The target is a KTSC domain-containing protein from Bacteroidales. The site bound in these models combined a short helical stretch with nearby strands and loops, and the binder was an antibody Fv.

Target sequence: MGVGMGFIQVYNSNLKHVATKDRKEVFTSPYANLRGNSPVVGYEIEATRITVWFKGGKPYSYSYNKAGRENVEEMKRLAKNGAGLSAYITRNVRFLYD

Starting design: VH: QVQLQESGPGLVKPSETLSLTCTVSGFSDGPIEDHWVRQAPGKGLEWLGVILAEGDTDYNTPFTSRLTISVDTSKNQFSLKLSSVTAADTAVYYCARIIFGEEHHWGQGTLVTVSS VL: EIVLTQSPDFQSVTPKEKVTITCRASQSIYNVLHWYQQKPDQSPKLLIKHASTLESGIPSRFSGSGSGTDFTLTINSLEAEDAATYYCQQDFRLPLTFGQGTKLEIK

Structure prediction before any mutation:
Amino acid sequence: MGVGMGFIQVYNSNLKHVATKDRKEVFTSPYANLRGNSPVVGYEIEATRITVWFKGGKPYSYSYNKAGRENVEEMKRLAKNGAGLSAYITRNVRFLYD
Amino acid sequence: QVQLQESGPGLVKPSETLSLTCTVSGFSDGPIEDHWVRQAPGKGLEWLGVILAEGDTDYNTPFTSRLTISVDTSKNQFSLKLSSVTAADTAVYYCARIIFGEEHHWGQGTLVTVSS
Amino acid sequence: EIVLTQSPDFQSVTPKEKVTITCRASQSIYNVLHWYQQKPDQSPKLLIKHASTLESGIPSRFSGSGSGTDFTLTINSLEAEDAATYYCQQDFRLPLTFGQGTKLEIK
């Protein structure tokens, strides 16, 4: 599940207001952040795409069409594992967001 | 506004370890990469390595046996240790932070001289 | 490793003239090529990112173009303050690499 009480509170509060508010901070899956120093706070997995939310920033989407299937599937695995996603983005898909 | 400042001894003896710290002020939004780059007198820029979010490092091939980059997130600092230095390691050392490949922030640079 | 080769290595130029500096990559880096200016005793300063996007606060006389392997930095009307060394740099893949530099001097 998510990491840190502050993140859980923020996302729960934002979900209460999502229907009328900026959806930049809404995500369905908190990133576990097992190493404790990732800028990633959450993600959303779709069939051919993963969307990644960063601390204080807008989300970025990575799709098969632009980032490639292999990269997107590895990002899904790393997101669910809770470690290594930010470094993978930097090394492999740095500018390949939609 | 992100600002970077290098600190550490300006003189290091041959065979010893060069140690520098970069202190970052200001908020960095998004994935960060903390780099060390050096420039020998009268020469071009040479990338040494990076520490990425979550602590992973990548070092330029000539330095893989001598270089350690580490981070202290509680102090918003990252550091360079280069072991077994020689006169060839005399250079201006720059720290740099790249945020999401978009924002490029450099320190002022600090000269480190390797001499007896 | 992606090698960046700049041309020329140095150039002596007259103010108000147009200056062109090229950078060639050893393999395609799409548009992931940046241009830096470095004046004596200063840190490198980002001028142009992603081949053609002018960094905030940089005078409009600077422009960049290119993609793939061939890139160009242009200074359309040289000012005396533009005397510096210019570097191209790629961060498409690690290790980050720099061109060897192009030094511009005022005639």

On the target, the site included L85 to R91 in the helical region, F54, K55 and Y60 in strands, and loops around R35 to P39 and R94 to Y97. Numbering is sequential along each chain and follows no antibody scheme. Nothing was measured in a lab: all structures and effects came from computational prediction.

The first variant was heavy-chain D29L/E33Y, which our model suggested greatly hindered recognition of the target. In the starting CDR-H1, D29 lay against target G56, while E33 touched target T90 and formed a salt bridge with R94. The variant could not be placed reliably. Trading that salt bridge for a bulky neutral ring was a plausible cause, though the two substitutions were not separated.

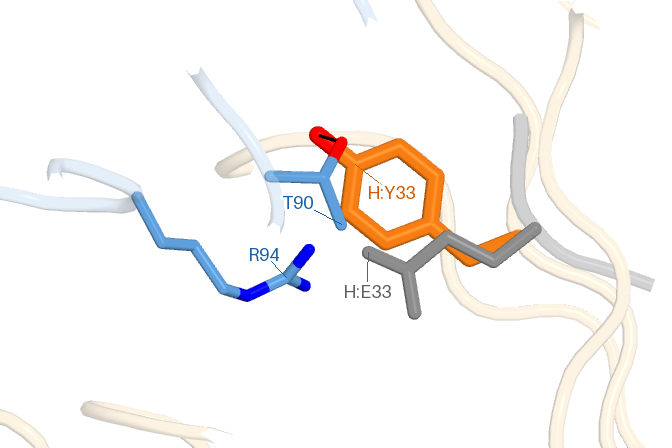
Heavy-chain E33Y beside target T90 and R94, with the old side chain in gray, the new one in orange and target residues in blue. The close-ups each come from a single predicted structure, whose polar contacts are dashed; a bond that most other predictions lack is treated as absent in the text.

Introduced into the starting design, heavy-chain P31L gave a much improved predicted affinity. This CDR-H1 proline had touched target P39 and F54; leucine kept F54 and reached S86. Heavy-chain E54 also gained hydrogen bonds to target S38 and S86. The longer hydrophobic side chain may have filled the space better and helped seat the neighbouring loop. P31L was carried forward.

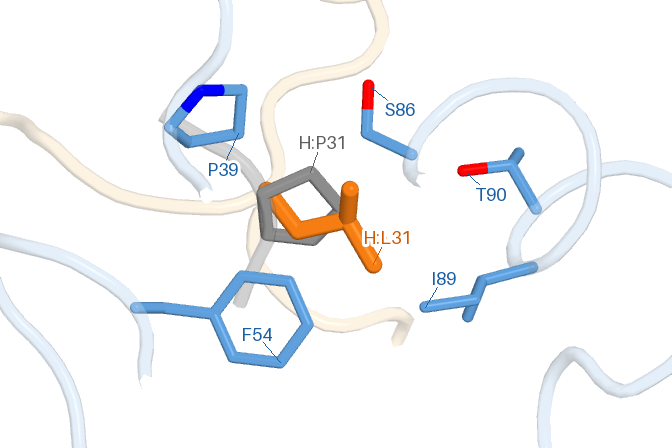
Heavy-chain P31L with target P39, F54, S86, I89 and T90.

Light-chain Y30L, in CDR-L1, left the antibody a stronger binder in the model. Tyrosine had made no consistent contact, and leucine only grazed target F95, while heavy-chain F100 picked up target G56. These small changes did not fully explain the gain. Y30L joined P31L in the best design so far.

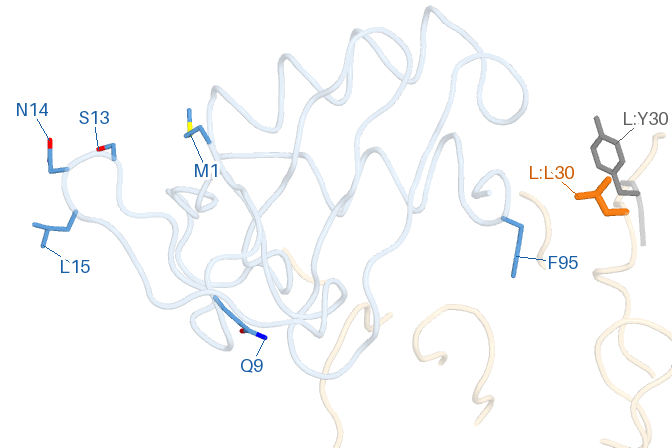
Light-chain Y30L with target residues including N14, L15 and F95.

Per the model, heavy-chain F100T probably lowered affinity sharply. The CDR-H3 phenylalanine had rested against target F54, G56, G57 and Y60, whereas threonine merely brushed R94. Heavy-chain E54 also lost its hydrogen bond to the target G84 backbone. A small polar side chain presumably could not cover this patch of aromatic rings and glycines, and F100 was retained.

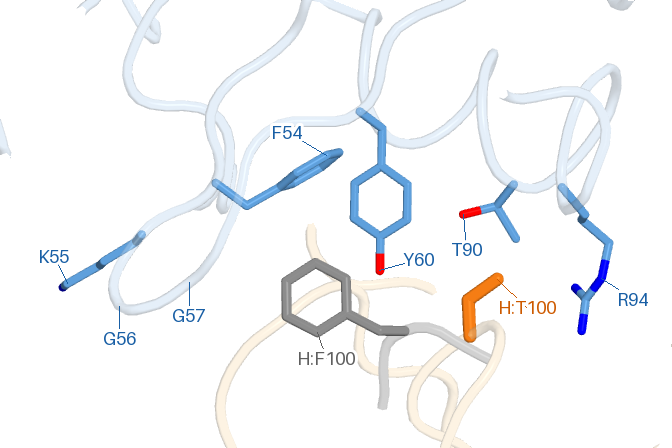
Heavy-chain F100T with target F54, G56, G57, Y60 and R94.

Our model suggested that heavy-chain L52E/light-chain L30F severely hindered recognition. Heavy-chain L52, in CDR-H2, had lain across target A87, T90 and R91, while light-chain L30 had only skimmed the target. No reliable complex emerged. Burying a charge against the helix may have been costly, but the light-chain substitution could also have contributed. Neither was kept.

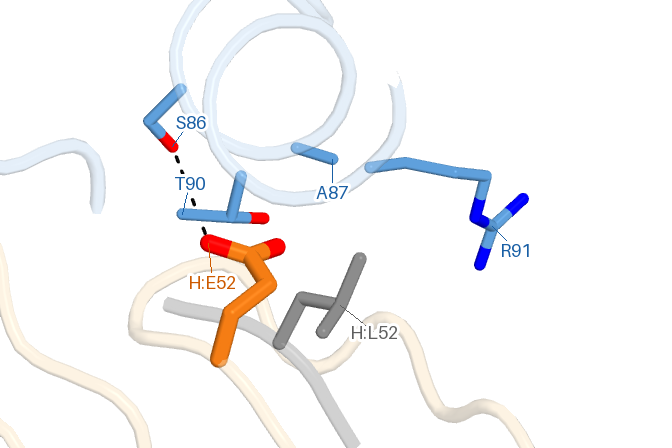
Heavy-chain L52E with target S86, A87, T90 and R91.

Introduced alone, heavy-chain L52I compromised predicted affinity. Isoleucine touched the same target residues as leucine, A87, T90 and R91, but heavy-chain E54 no longer packed against target S86, nor heavy-chain F100 against target G56. Branching closer to the backbone may have shifted how the antibody sat on the helix. Leucine stayed.

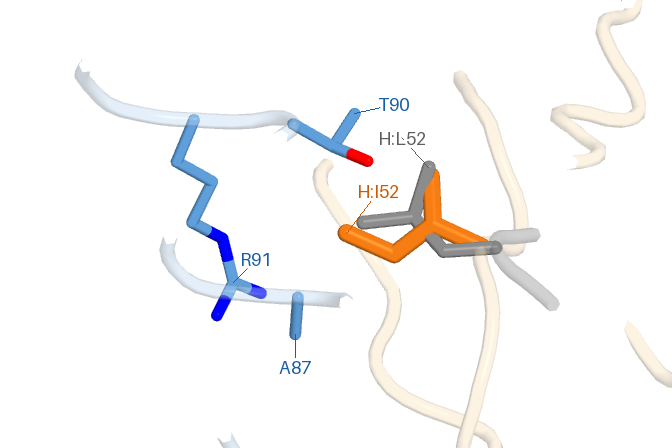
Heavy-chain L52I with target A87, T90 and R91, the old binder overlaid on the new pose.

Heavy-chain E33A/F100Y left the antibody a much weaker predicted binder. Alanine lost the salt bridge to target R94 and scarcely reached T90. Tyrosine kept target F54 and Y60 but not G56 or G57. The missing charge pair was a likely cause, although a penalty from the added hydroxyl could not be excluded. The pair was dropped.

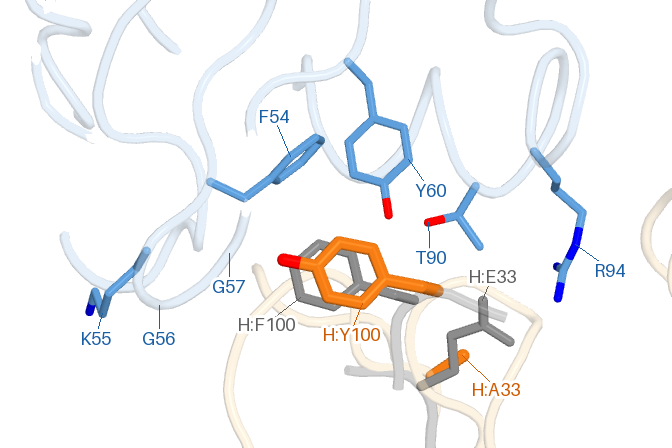
Heavy-chain E33A/F100Y with target F54, G56, G57, Y60, T90 and R94.

Per the model, heavy-chain D29K/light-chain L94D probably caused a large drop in affinity. Heavy-chain position 29 moved from target K55 to G56, and heavy-chain F100 lost target G56 and G57. The new CDR-L3 aspartate did form a salt bridge with target R94, which leucine had hardly touched. It may have crowded the acids already near that arginine, or the new lysine may have been repelled by target K55. Neither substitution was kept.

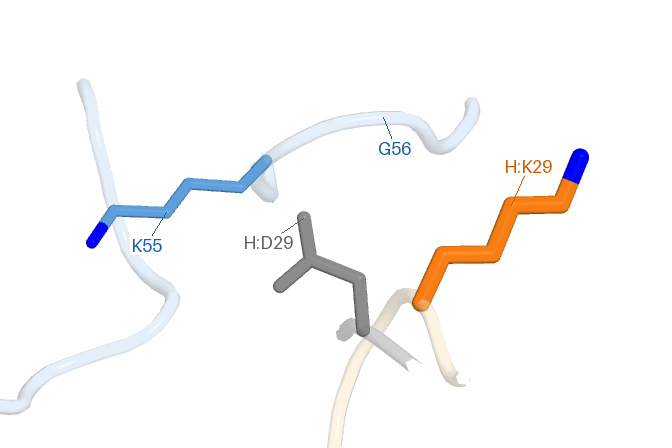
Heavy-chain D29K with target K55 and G56.

Our model suggested that heavy-chain E54Q hindered recognition. This CDR-H2 glutamate had hydrogen-bonded to target S38, S86 and the G84 backbone. Glutamine lost those bonds and settled along target R35 to S38, bonding to the G36 backbone, while heavy-chain F100 slid off target F54. A carboxylate, which accepts hydrogen bonds at both oxygens, seemed better suited to this cluster of donors, and it stayed.

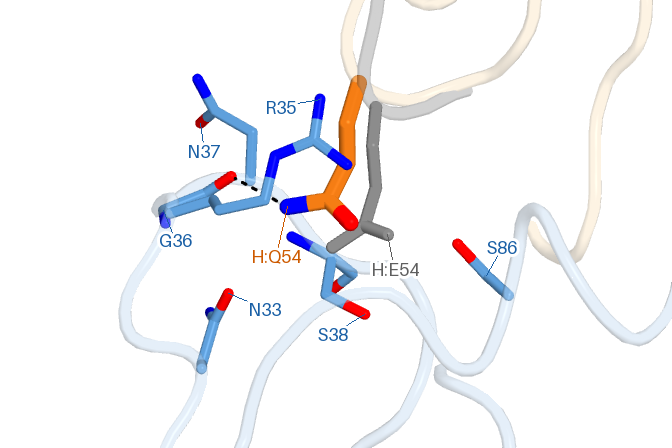
Heavy-chain E54Q with target R35, G36, N37, S38 and S86, the old binder overlaid on the new pose.

Introduced into CDR-H3, heavy-chain E102T/E103T roughly conserved predicted affinity. Heavy-chain E102 had only grazed target Y97, and neither E103 nor the threonines made lasting contact. Heavy-chain G30 gained a backbone hydrogen bond with target K55, while heavy-chain F100 lost target G56. The two charges appeared to contribute little, and the best design so far was unchanged.

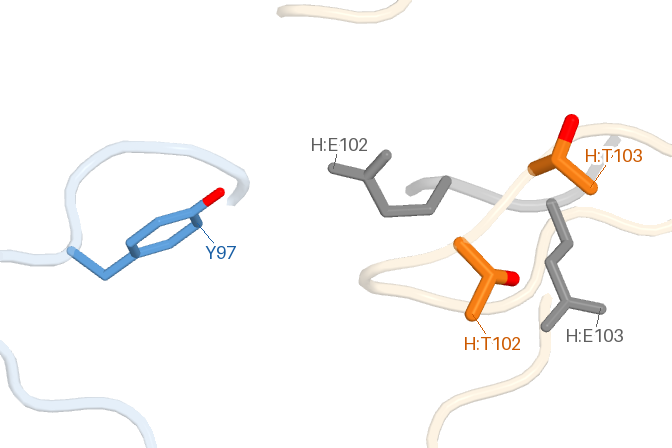
Heavy-chain E102T/E103T with target Y97.

Heavy-chain D29S left the antibody about as good a binder in the model. Aspartate had leaned on target K55, whereas serine lightly touched K55 and G56. Again heavy-chain G30 bonded to the target K55 backbone and heavy-chain F100 lost target G56. An acid at position 29 seemed dispensable, but serine offered no advantage and was not adopted.

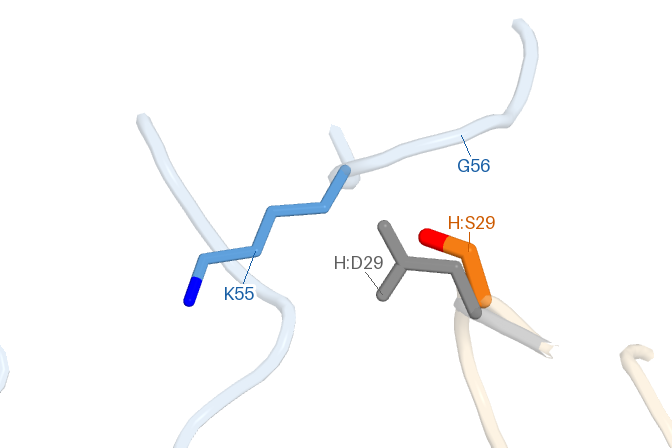
Heavy-chain D29S with target K55 and G56.

Per the model, heavy-chain E54Q/light-chain H50L probably lowered affinity. The CDR-L2 leucine sat more firmly against target F95 than histidine had, but glutamine again lacked the hydrogen bonds to target S38, S86 and G84. Any benefit from the leucine apparently did not offset E54Q, and the pair was set aside.

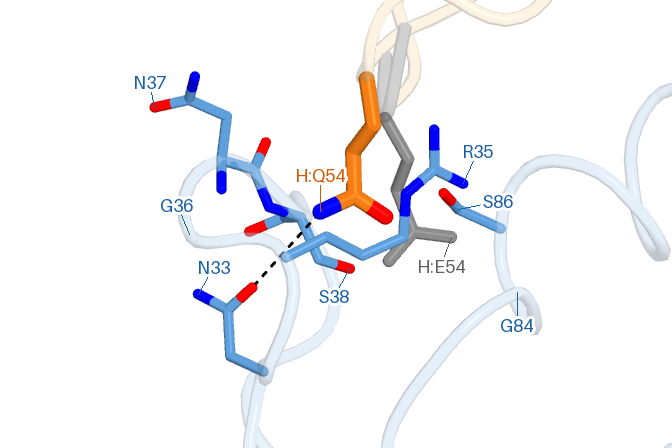
Heavy-chain E54Q with target R35, N37, S38, G84 and S86.

Our model suggested that heavy-chain G101P/light-chain V32P enhanced recognition. The CDR-H3 glycine had brushed target F95, and proline extended that light contact to Y60 and Y97. The CDR-L1 proline lay against target F95, as valine had. Heavy-chain F100 gained target Y97 and heavy-chain L31 gained target P39, although CDR-H2 gave up some contacts, including the bond to target G84. The prolines may have stiffened their loops in a useful shape, but neither was tested alone. Both entered the best design so far.

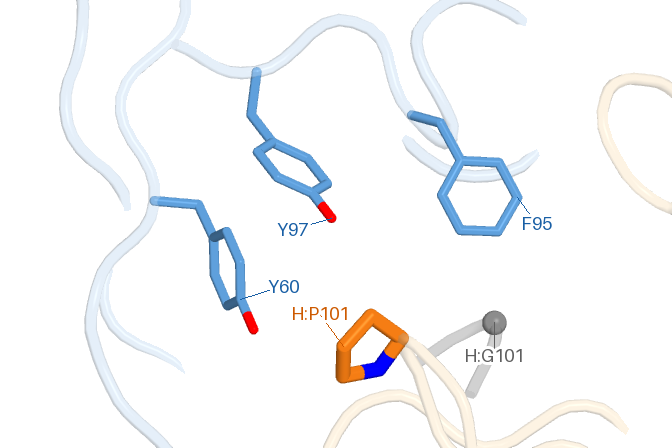
Heavy-chain G101P with target Y60, F95 and Y97.

Introduced into that design, heavy-chain A53S gave much the same predicted affinity. Serine sat against target P39 just as the CDR-H2 alanine had, with no hydrogen bond to the target from its hydroxyl. Heavy-chain D56 regained target A87 while heavy-chain L52 lost target R91, perhaps an even trade. Alanine stayed.

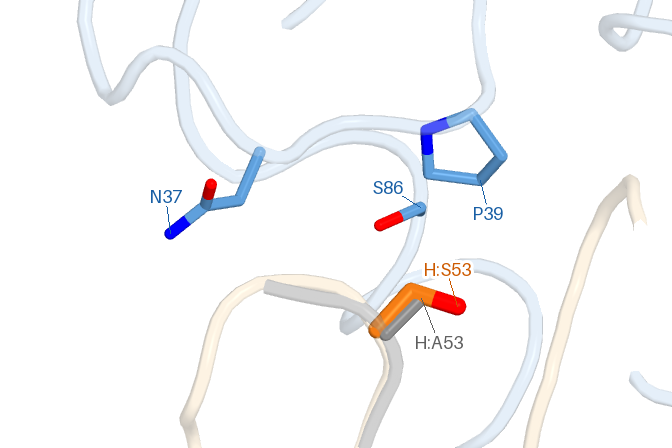
Heavy-chain A53S with target N37, P39 and S86.

Heavy-chain G30R left the antibody a comparable predicted binder. The CDR-H1 glycine had made glancing contact with target P39 and K55, and arginine lay against G56 without forming a salt bridge. There seemed to be room for a long side chain but little reward, so it was not kept.

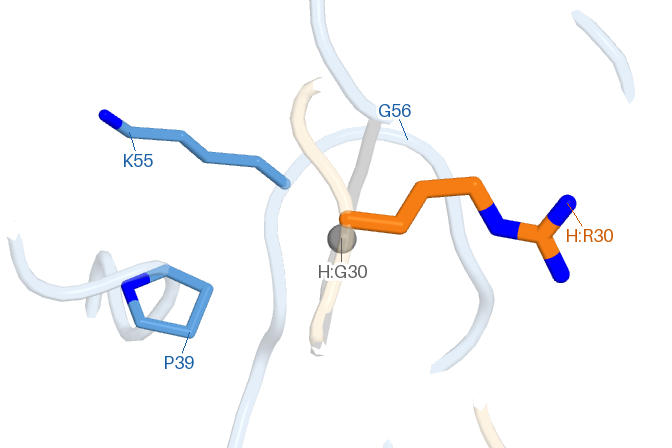
Heavy-chain G30R with target P39, K55 and G56.

Per the model, heavy-chain D29N/D58S probably reduced affinity. Asparagine preserved the contact with target K55, but in CDR-H2 serine replaced a salt bridge to target R91 with a faint touch. Since position 29 had earlier tolerated losing its charge, D58S was the likelier cause, though it was not isolated. Both aspartates were retained.

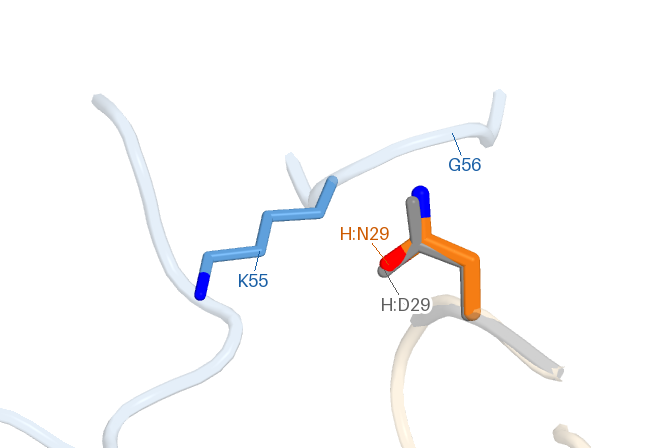
Heavy-chain D29N with target K55 and G56.

Introduced into CDR-L3, light-chain L94F left predicted affinity about the same. Leucine had scarcely reached target T90 and R94, whereas phenylalanine pressed against T90, R91 and R94. The contacts did not explain why this fuller packing brought no gain, and leucine stayed.

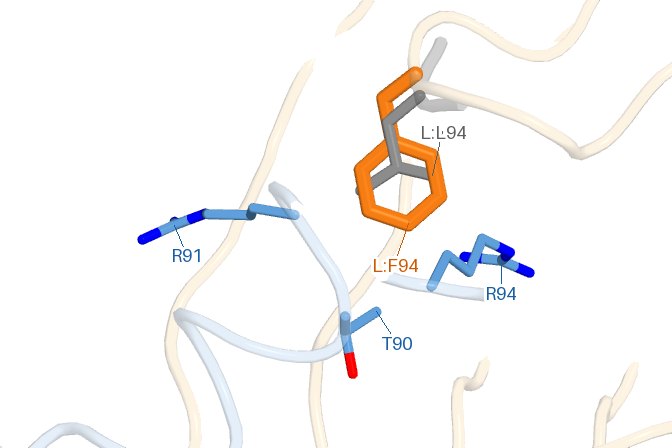
Light-chain L94F with target T90, R91 and R94.

The best design overall carried heavy-chain P31L/G101P and light-chain Y30L/V32P. It was predicted to bind far better than the start, with a confidently modelled interface.

Final design: VH: QVQLQESGPGLVKPSETLSLTCTVSGFSDGLIEDHWVRQAPGKGLEWLGVILAEGDTDYNTPFTSRLTISVDTSKNQFSLKLSSVTAADTAVYYCARIIFPEEHHWGQGTLVTVSS VL: EIVLTQSPDFQSVTPKEKVTITCRASQSILNPLHWYQQKPDQSPKLLIKHASTLESGIPSRFSGSGSGTDFTLTINSLEAEDAATYYCQQDFRLPLTFGQGTKLEIK

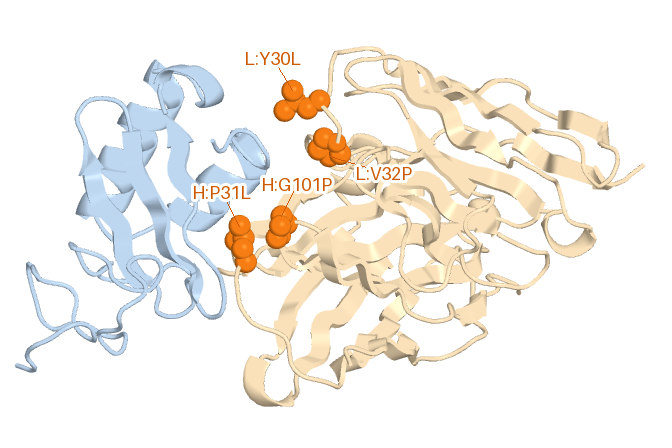
The final complex, with the target in pale blue, the binder in pale orange and side chains that differ from the start as orange spheres.

Against this target, the predictions favored hydrophobic packing flanked by well-placed acids. On the heavy chain, that meant leucine at 31 against target P39 and F54, leucine at 52 across the target helix, and phenylalanine at 100 among target Y60, F95 and Y97. Near target F95, they favored leucine at light-chain 30 and, as a pair, prolines at heavy-chain 101 and light-chain 32.

The favored acids were heavy-chain E54 for hydrogen bonding around target S86 and, on evidence from paired substitutions only, heavy-chain E33 and D58 opposite target R94 and R91. Heavy-chain D56 and light-chain D91 formed salt bridges with target R35 and R94 but were never varied.

The predictions argued against a small polar residue at heavy-chain 100, even a conservative isoleucine at heavy-chain 52, and neutralizing the acids that engaged the target. Variants adding charge at heavy-chain 52 or light-chain 94 also fared badly, each alongside a second substitution. Heavy-chain D29S, G30R, A53S and E102T/E103T and light-chain L94F were tolerated without predicted benefit.